# Reading the interface between a minibinder and a SnoaL-like polyketide cyclase

The target, a SnoaL-like polyketide cyclase from Pseudonocardiaceae: MLDAEQVAQAYAGWIAHGRREFQAMMRPDLHDHVSERRGPETWDMVWGWIESSFAERRAELHGWGTLDDGRITVWVTLHGRHVGCGIPWLGDRPPSGAQIAWQQLHVFAADGEHLTDHWAVRDDLRVIEAVDAANG

The starting minibinder, 89 residues long: SKAFYKLNSMMFKAVQDAMAGKGTKEQVEEIKKKFKEIVSEADYKAVEKLFDDLLAALDDPGVKPSELDLLYDKAMSKAQARLAKLLKN

Predicted starting complex, target first:
């Protein structure tokens, strides 16, 4: 059975460094409720955006937990420097050099040994504000 | 523009507070109000029921934390998805 610490550590390794332990925890048909996509292709695509756009990446893992229905919660910040144009929600903003801190709250369901569902809420505003201030 | 960024941060804080046991109906009411003011009628209608279901659950003492979190996740992630489409340059 997956535990919350294992999932949180694997997520942190993936978001900062592209480590594959997190994706290996997923069912092939994992439902991402944020994008309404299924499967690992979404996660490879998102990693590509992050790798091309943020340098000097470091995950700060704030905490993890388990809800009364067994779902796993993860609270993490991705730190980095904005150097590329891969992030869709940053639009046409040019590389700014800004130090960014991208806070994220994640919830995962699991079927015992594999993750089946994902929800998330992100503080994109902090990133956008840092980029706009630097490009100013 | 700044209103969109502020609204997204409000949604993030509401979920963060909810996970810490500090979520309030007032937070969600303010988010719903701001969302309605800022986005198109079509975008608001796409999420209106989700906000209303969450607000009803906040008034119901029988709703479990995981049930409430699911309603927060559904409402806030769908609202963020709509808002993300509007944050382009």
């Amino acid at each position: 059975m997956l535990d919350a610490e294992q999932v949180a550590q694997a997520y942190a390794g993936w978001i900062a460094h592209g480590r594959r332990e997190f994706q290996a925890m997923m069912r092939p048909d994992l439902h991402d409720h944020v994008s309404e996509r299924r499967g690992p292709e979404t996660w490879d695509m998102v990693w590509g955006w992050i790798e091309s756009s943020f340098a000097e990446r470091r995950a700060e893992l704030h905490g993890w937990g388990t809800l009364d229905d067994g779902r796993i919660t993860v609270w993490v910040t991705l730190h980095g420097r904005h150097v590329g144009c891969g992030i869709p929600w940053l639009g046409d903003r040019p590389p700014s050099g800004a130090q960014i801190a991208w806070q994220q709250l994640h919830v995962f369901a699991a079927d015992g040994e594999h993750l089946t569902d994902h929800w998330a809420v992100r503080d994109d505003l902090r990133v956008i504000e840092a980029v706009d201030a630097a490009n100013g | 523009s700044k209103a969109f960024y502020k609204l997204n941060s409000m949604m993030f804080k509401a979920v963060q507070d909810a996970m810490a046991g500090k979520g309030t109906k007032e937070q969600v009411e303010e988010i719903k109000k701001k969302f309605k003011e800022i986005v198109s009628e079509a975008d608001y209608k796409a999420v209106e029921k989700l906000f209303d279901d969450l607000l009803a659950a906040l008034d119901d003492p029988g709703v479990k934390p995981s049930e409430l979190d699911l309603l927060y996740d559904k409402a806030m992630s769908k609202a963020q998805a709509r808002l993300a489409k509007l944050l382009k340059n």

The site on the target spans strands carrying Leu67, Arg71, Trp75, Gln103, Leu105 and Trp119 through Arg122. Loops contribute Asp68, Asp69, Arg93 and Asp123, and a helix presents Leu125, Ile128 and Glu129. The binder faces this mixed nonpolar and charged surface with helices 1 and 4.

Every structure and outcome here is computed, with scores of modelled interfaces standing in for binding measurements. Each variant edits the best binder so far, called the baseline, and is compared with it.

## 1. Position 12

What happens with glutamine in place of Phe12? Predicted affinity falls sharply. From helix 1, the phenylalanine lies against target residues Gln103 through Leu105 and Val121 through Asp123, while the variant has no reliable placement on the target. This particular baseline seems to depend on the ring's broad packing.

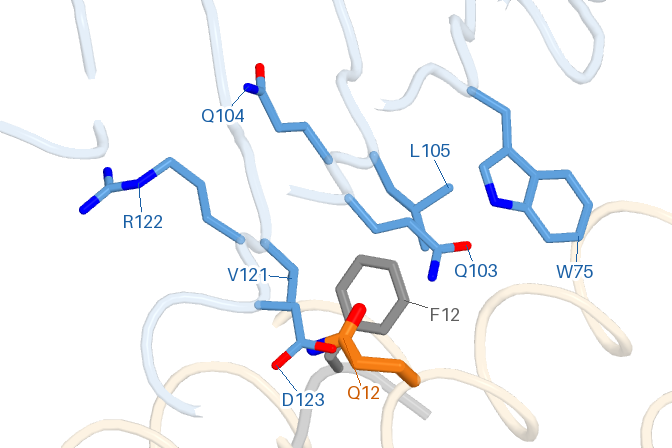
Glutamine (orange) in place of Phe12 (gray), with target residues including Gln103, Leu105 and Val121 in blue. Each close-up shows one of several predicted models, with close polar atoms joined by dashes; the text follows the consensus of the predictions, so the two can differ.

## 2. Position 5

How does methionine in place of Tyr5 fare? It is far inferior by the score. The helix 1 tyrosine hydrogen-bonds to target Arg93 and rests on Leu125 and Ile128; with methionine, the binding mode becomes uncertain. A flexible chain may be a poor substitute for a flat ring here.

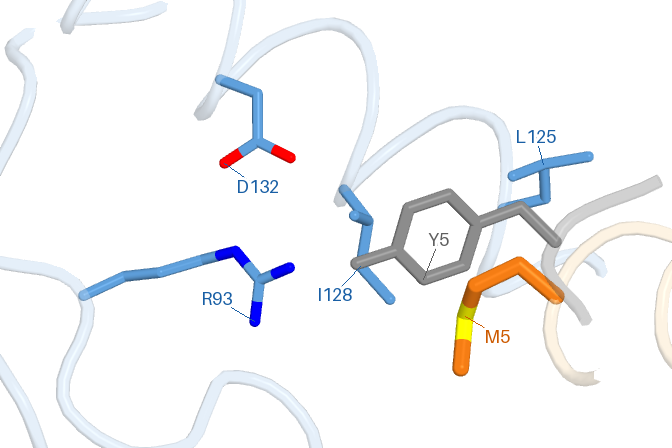
Methionine in place of Tyr5, near target Arg93, Leu125 and Ile128.

## 3. Position 65

What should we expect from aspartate in place of Pro65, on helix 4? Predicted binding is greatly reduced. Proline only grazes target Asp68, yet the variant yields no trustworthy complex. That faint contact explains little, though charge repulsion or the loss of proline's rigidity could contribute.

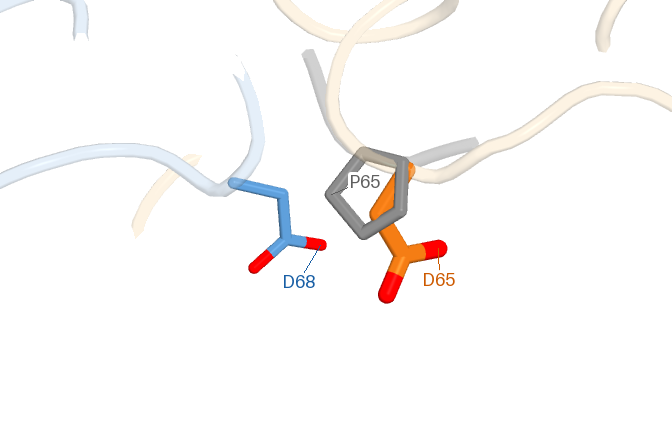
Aspartate in place of Pro65, beside target Asp68.

## 4. Positions 69 and 80

What if we put proline in place of the binder's Asp69 and glycine in place of Gln80? We get a much poorer predicted binder, with no dependable pose. The aspartate touches target Leu67 and forms a salt bridge with Arg71, while the glutamine hydrogen-bonds to the backbone of target Arg122. Both replacements tend to destabilize helices, so helix 4 itself may suffer.

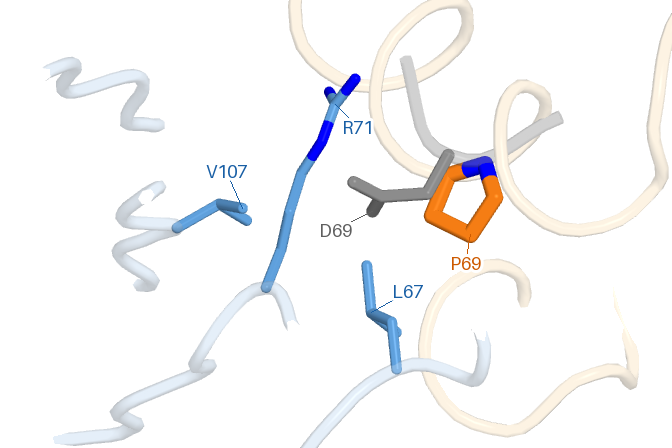
Proline in place of binder Asp69, with target Leu67, Arg71 and Val107.

## 5. Positions 5 and 66

Where do arginine in place of Tyr5 and glutamate in place of Ser66 take us? Predicted affinity falls steeply, and the binder's position is left in doubt. In the baseline, Tyr5 hydrogen-bonds to target Arg93, and Ser66 to target Asp68 and Arg71. Arginine could clash in charge with Arg93, and glutamate with Asp68, but their effects cannot be separated.

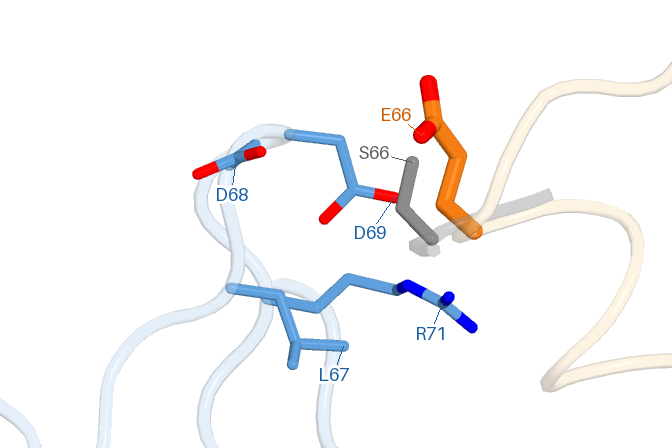
Glutamate in place of Ser66, near target Leu67, Asp68, Asp69 and Arg71.

## 6. Positions 66 and 70

And asparagine in place of Ser66, with tyrosine in place of Leu70? By the score, this pair is greatly inferior. Serine fits against the target's Asp68 and Asp69 loop, and leucine against target Arg71 and Trp119. Both replacements are larger and may crowd these spots, although no reliable complex emerges to confirm it.

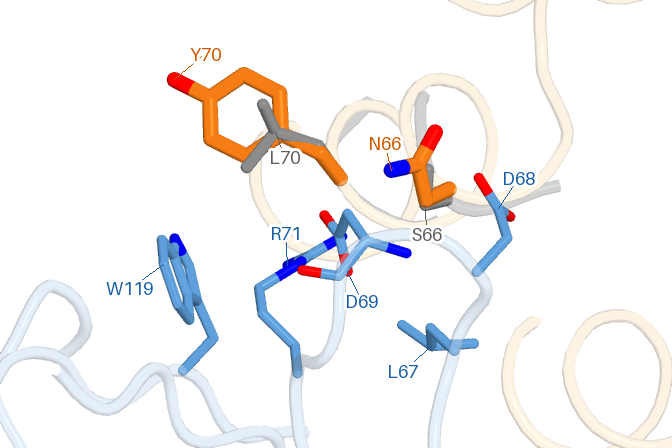
Asparagine in place of Ser66 and tyrosine in place of Leu70, laid onto the baseline pose near target Asp68, Arg71 and Trp119.

## 7. Positions 12 and 66

What comes of glutamine in place of Phe12 together with aspartate in place of Ser66? Predicted binding is severely reduced, with no convincing placement. The glutamine edit alone already does this to the same baseline. We therefore learn little about the aspartate, though it brings negative charge to where serine bonds with target Asp68.

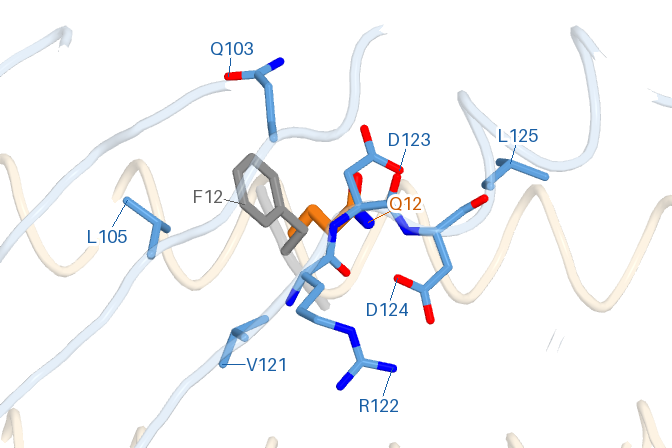
Glutamine in place of Phe12, overlaid on the baseline pose with target Leu105, Val121 and Asp123.

## 8. Positions 8 and 15

How does helix 1 take isoleucine in place of Asn8 and tryptophan in place of Val15? The variant is a far poorer predicted binder, and its pose is uncertain. Isoleucine's side chain cannot reproduce asparagine's hydrogen bond to the backbone of target Arg122. Tryptophan may also be too bulky where valine meets target Leu105 and Val121.

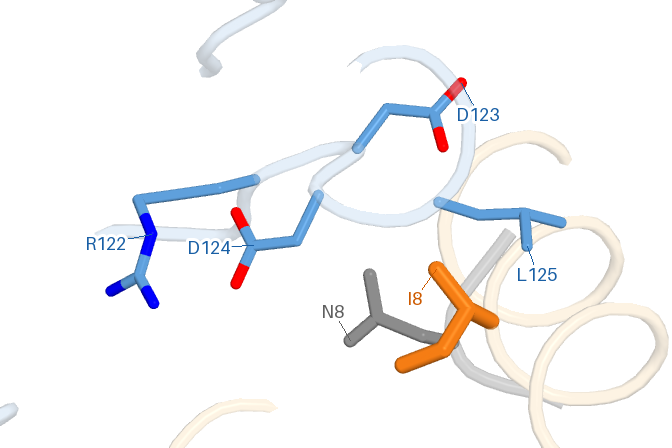
Isoleucine in place of Asn8, set onto the baseline pose beside target Arg122 through Leu125.

## 9. Positions 73 and 76

What do tyrosine in place of Asp73 and serine in place of Met76 do? Predicted affinity falls. Aspartate's salt bridge with target Arg71 gives way to a ring lying across target Leu105 through Val107 and Trp119 through Val121. Serine meets Val121, which methionine only skims. Elsewhere, binder Ser66 loses its backbone bond to target Arg71, and binder Asp69 leaves target Leu67. Wider contact in one place may disturb the fit in another.

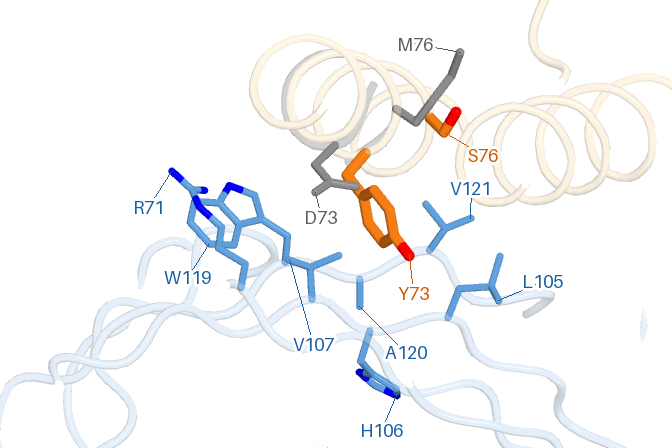
Tyrosine in place of Asp73 and serine in place of Met76, with target Arg71, Leu105, Trp119 and Val121.

## 10. Position 77

Which way does alanine in place of Ser77 move things? Predicted binding is strongly reduced, and no pose can be trusted. The serine makes only glancing contact with target Ala120. Its hydroxyl may matter, but the baseline's contacts do not explain so large an effect.

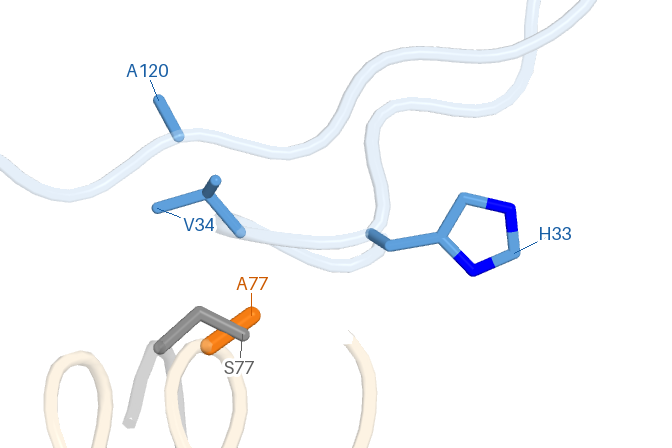
Alanine in place of Ser77, near target His33, Val34 and Ala120.

## 11. Positions 9 and 80

What about methionine in place of Ser9 and isoleucine in place of Gln80? The result is much inferior by the score and lacks a credible pose. Serine sits against target Leu125, where methionine may not fit. As in variant 4, the side chain that hydrogen-bonds to target Arg122 is removed, though neither variant isolates that loss.

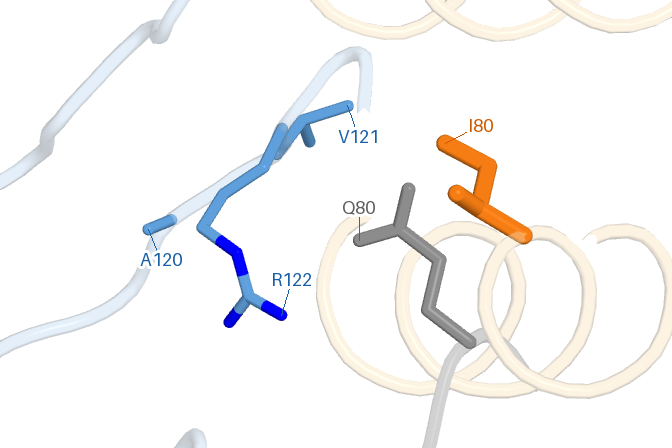
Isoleucine in place of Gln80, beside target Ala120, Val121 and Arg122.

## 12. Positions 4 and 73

What follows from valine in place of Phe4 and valine in place of Asp73? Predicted affinity rises sharply, and both edits enter the baseline. Val4 just brushes target Leu125, whereas phenylalanine has no steady partner. Val73 gives up the salt bridge with target Arg71 and settles against Trp119, Ala120 and Val121. Binder Gln16 also gains a hydrogen bond to target Gln103, and binder Lys74 reaches Trp119, while a few contacts lapse.

A compact nonpolar residue plausibly suits this strand better than aspartate or the bulky tyrosine of variant 9, but position 4 may share the credit.

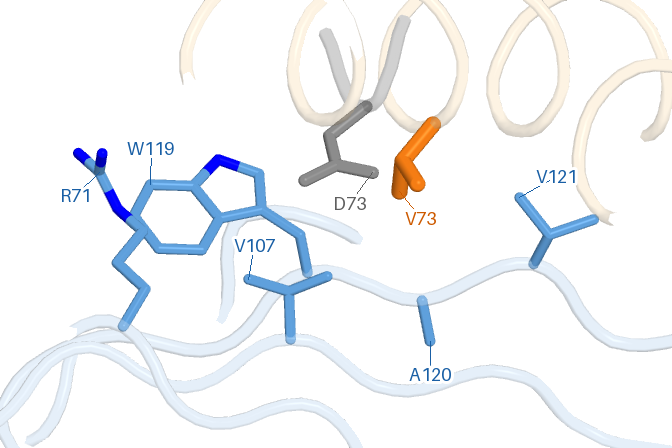
Valine in place of Asp73, with target Arg71, Trp119, Ala120 and Val121.

## 13. Positions 4 and 15

How do leucine in place of Val4 and glutamate in place of Val15 compare? They make a much poorer predicted binder. Leucine loses valine's light touch on target Leu125. Glutamate keeps the contacts with target Leu105 and Val121, but binder Gln16 loses its bond to target Gln103. Pressing a charge against nonpolar side chains is a likely cost, though not separately tested.

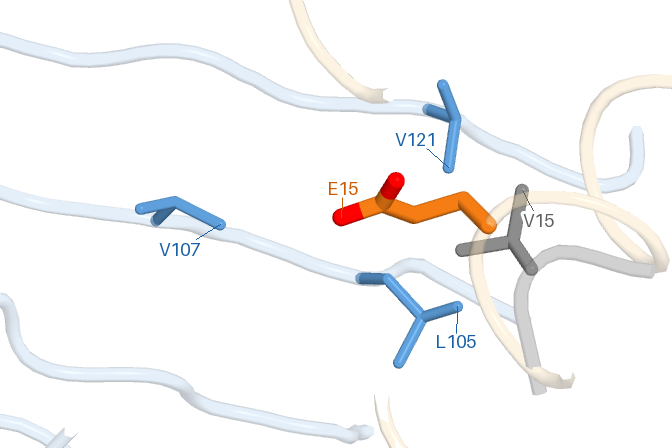
Glutamate in place of Val15, facing target Leu105, Val107 and Val121.

## 14. Positions 5 and 12

What happens with phenylalanine in place of Tyr5 and glutamine in place of Phe12? Predicted binding is improved, and both edits are carried forward. Phe5 keeps the tyrosine's current partners, target Leu125 and Glu129. Gln12 retains only target Asp123 from the old ring's footprint. Meanwhile binder Gln16 meets target Trp75, and binder Met19 reaches target Leu105 as binder Val15 leaves it.

Recall the same glutamine in variants 1 and 7. Perhaps the valine edits make the ring at position 12 dispensable, or perhaps Phe5 compensates. An edit's effect can depend on the sequence around it.

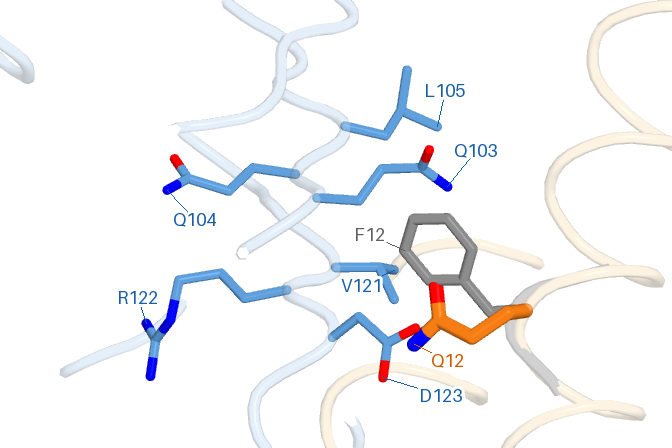
Glutamine in place of Phe12, with target Gln103, Leu105, Val121 and Asp123.

## 15. Positions 64 and 69

What is the effect of threonine in place of Lys64 and serine in place of the binder's Asp69? Predicted binding is essentially unchanged, so the baseline stays. Before and after, loop position 64 only skims target Asp68, and position 69 only skims target Leu67. Binder Ser66 trades a hydrogen bond with target Asp68 for one with Arg71, possibly an even exchange.

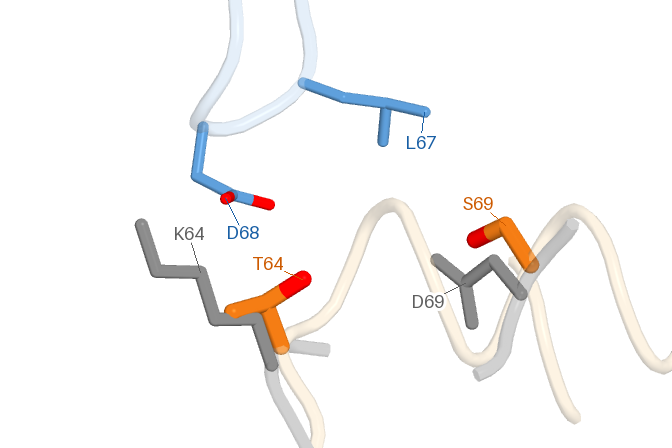
Threonine in place of Lys64 and serine in place of binder Asp69, near target Leu67 and Asp68.

## 16. Positions 8 and 70

Where do we land with serine in place of Asn8 and serine in place of Leu70? Predicted affinity falls a long way, leaving no reliable pose. In the baseline, Asn8 hydrogen-bonds to target Asp123 and touches Leu125, while Leu70 leans on target Trp119. Serine may be too short for either role.

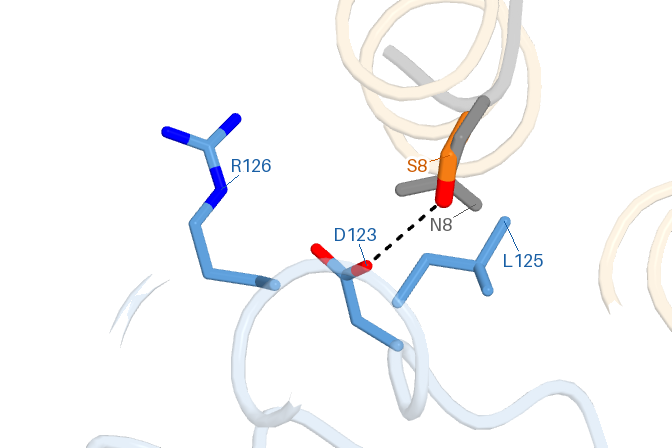
Serine in place of Asn8, with target Asp123, Leu125 and Arg126.

## 17. Positions 8 and 87

What of glutamine in place of Asn8 and proline in place of Leu87? This variant is far inferior by the score and cannot be placed with confidence. Leu87 lies against target Leu125 and Ile128, and its backbone hydrogen-bonds to Arg93. Proline could distort that end of helix 4, and glutamine's extra length could misalign the bond to target Asp123.

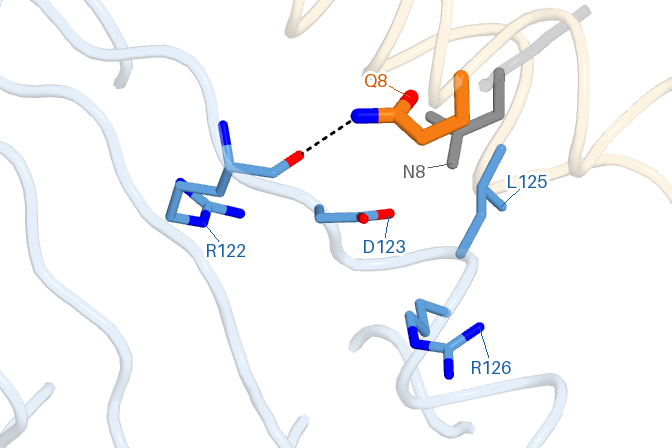
Glutamine in place of Asn8, near target Arg122, Asp123 and Leu125.

## 18. Positions 5 and 16

How do leucine in place of Phe5 and glutamate in place of Gln16 fare? Predicted binding is reduced. Leucine keeps target Glu129 but loses Leu125, while glutamate stays on target Trp75 and adds a hydrogen bond to Gln103. Since contacts are also gained elsewhere, the missing ring is a reasonable suspect, in line with variant 2, though the new charge may contribute.

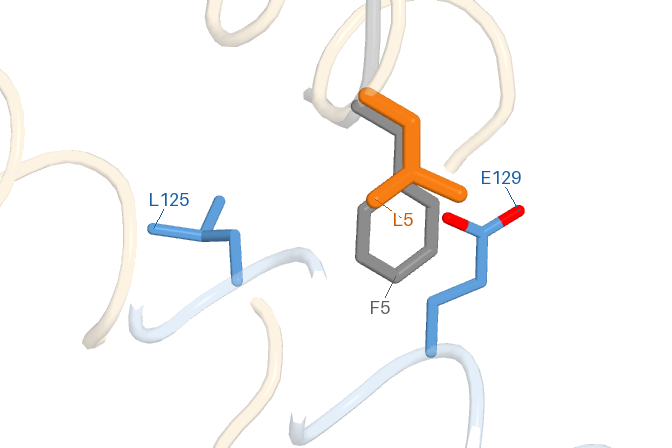
Leucine in place of Phe5, beside target Leu125 and Glu129.

## 19. Position 69

What does leucine in place of the binder's Asp69 do? It gives a better predicted binder, and the edit is kept. In this baseline, aspartate has no salt bridge with target Arg71 and hardly reaches Leu67. Leucine rests against Leu67, and that nonpolar pairing probably explains the gain.

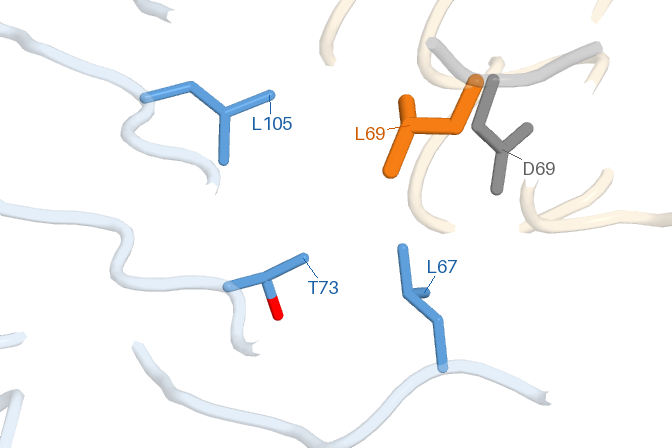
Leucine in place of binder Asp69, with target Leu67, Thr73 and Leu105.

## What this target wants

Variant 19 is the best overall and far superior to the start by the score. It carries Val4, Phe5, Gln12, Leu69 and Val73, and its interface is predicted with confidence.

Its sequence: SKAVFKLNSMMQKAVQDAMAGKGTKEQVEEIKKKFKEIVSEADYKAVEKLFDDLLAALDDPGVKPSELLLLYVKAMSKAQARLAKLLKN

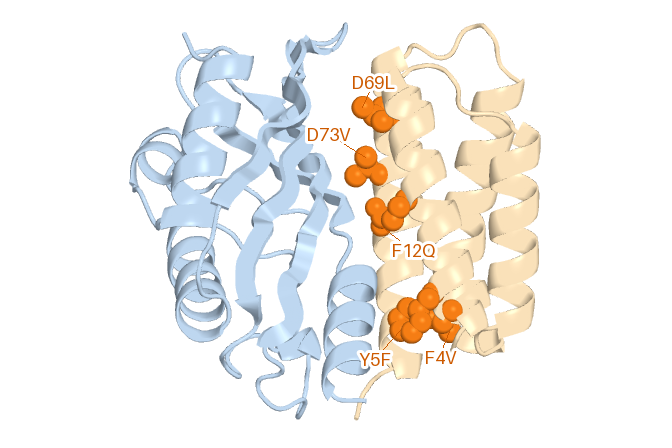
The whole final complex, with the target pale blue, the binder pale orange and side chains that differ from the start as orange spheres.

On binder helix 4, the predictions favor nonpolar side chains of moderate size: Leu69 against target Leu67, Leu70 and Val73 against target Trp119, and Leu83 and Leu87 against target Leu125. Neutral polar residues complete this face, with Ser66 hydrogen-bonding to the target's Asp68 and Asp69, and Ser77 and Gln80 to the backbone of target Ala120 and Arg122, respectively. Binder Pro65 also appears worth keeping.

On helix 1, they favor an aromatic ring at position 5 against target Leu125, asparagine at 8 beside target Asp123, and nonpolar Val15 and Met19 over target Leu105. Binder Gln16 meets target Trp75 and Gln103. Position 12 depends on context, with phenylalanine preferred at the start and glutamine accepted alongside Val4, Phe5 and Val73.

Many of these preferences rest on paired edits or on contacts alone. With that caution, the predictions argue against acidic residues beside the target's Asp68 loop, charge on its Leu105 and Val121 patch, large rings at binder positions 15, 70 and 73, and new prolines or glycines within helix 4.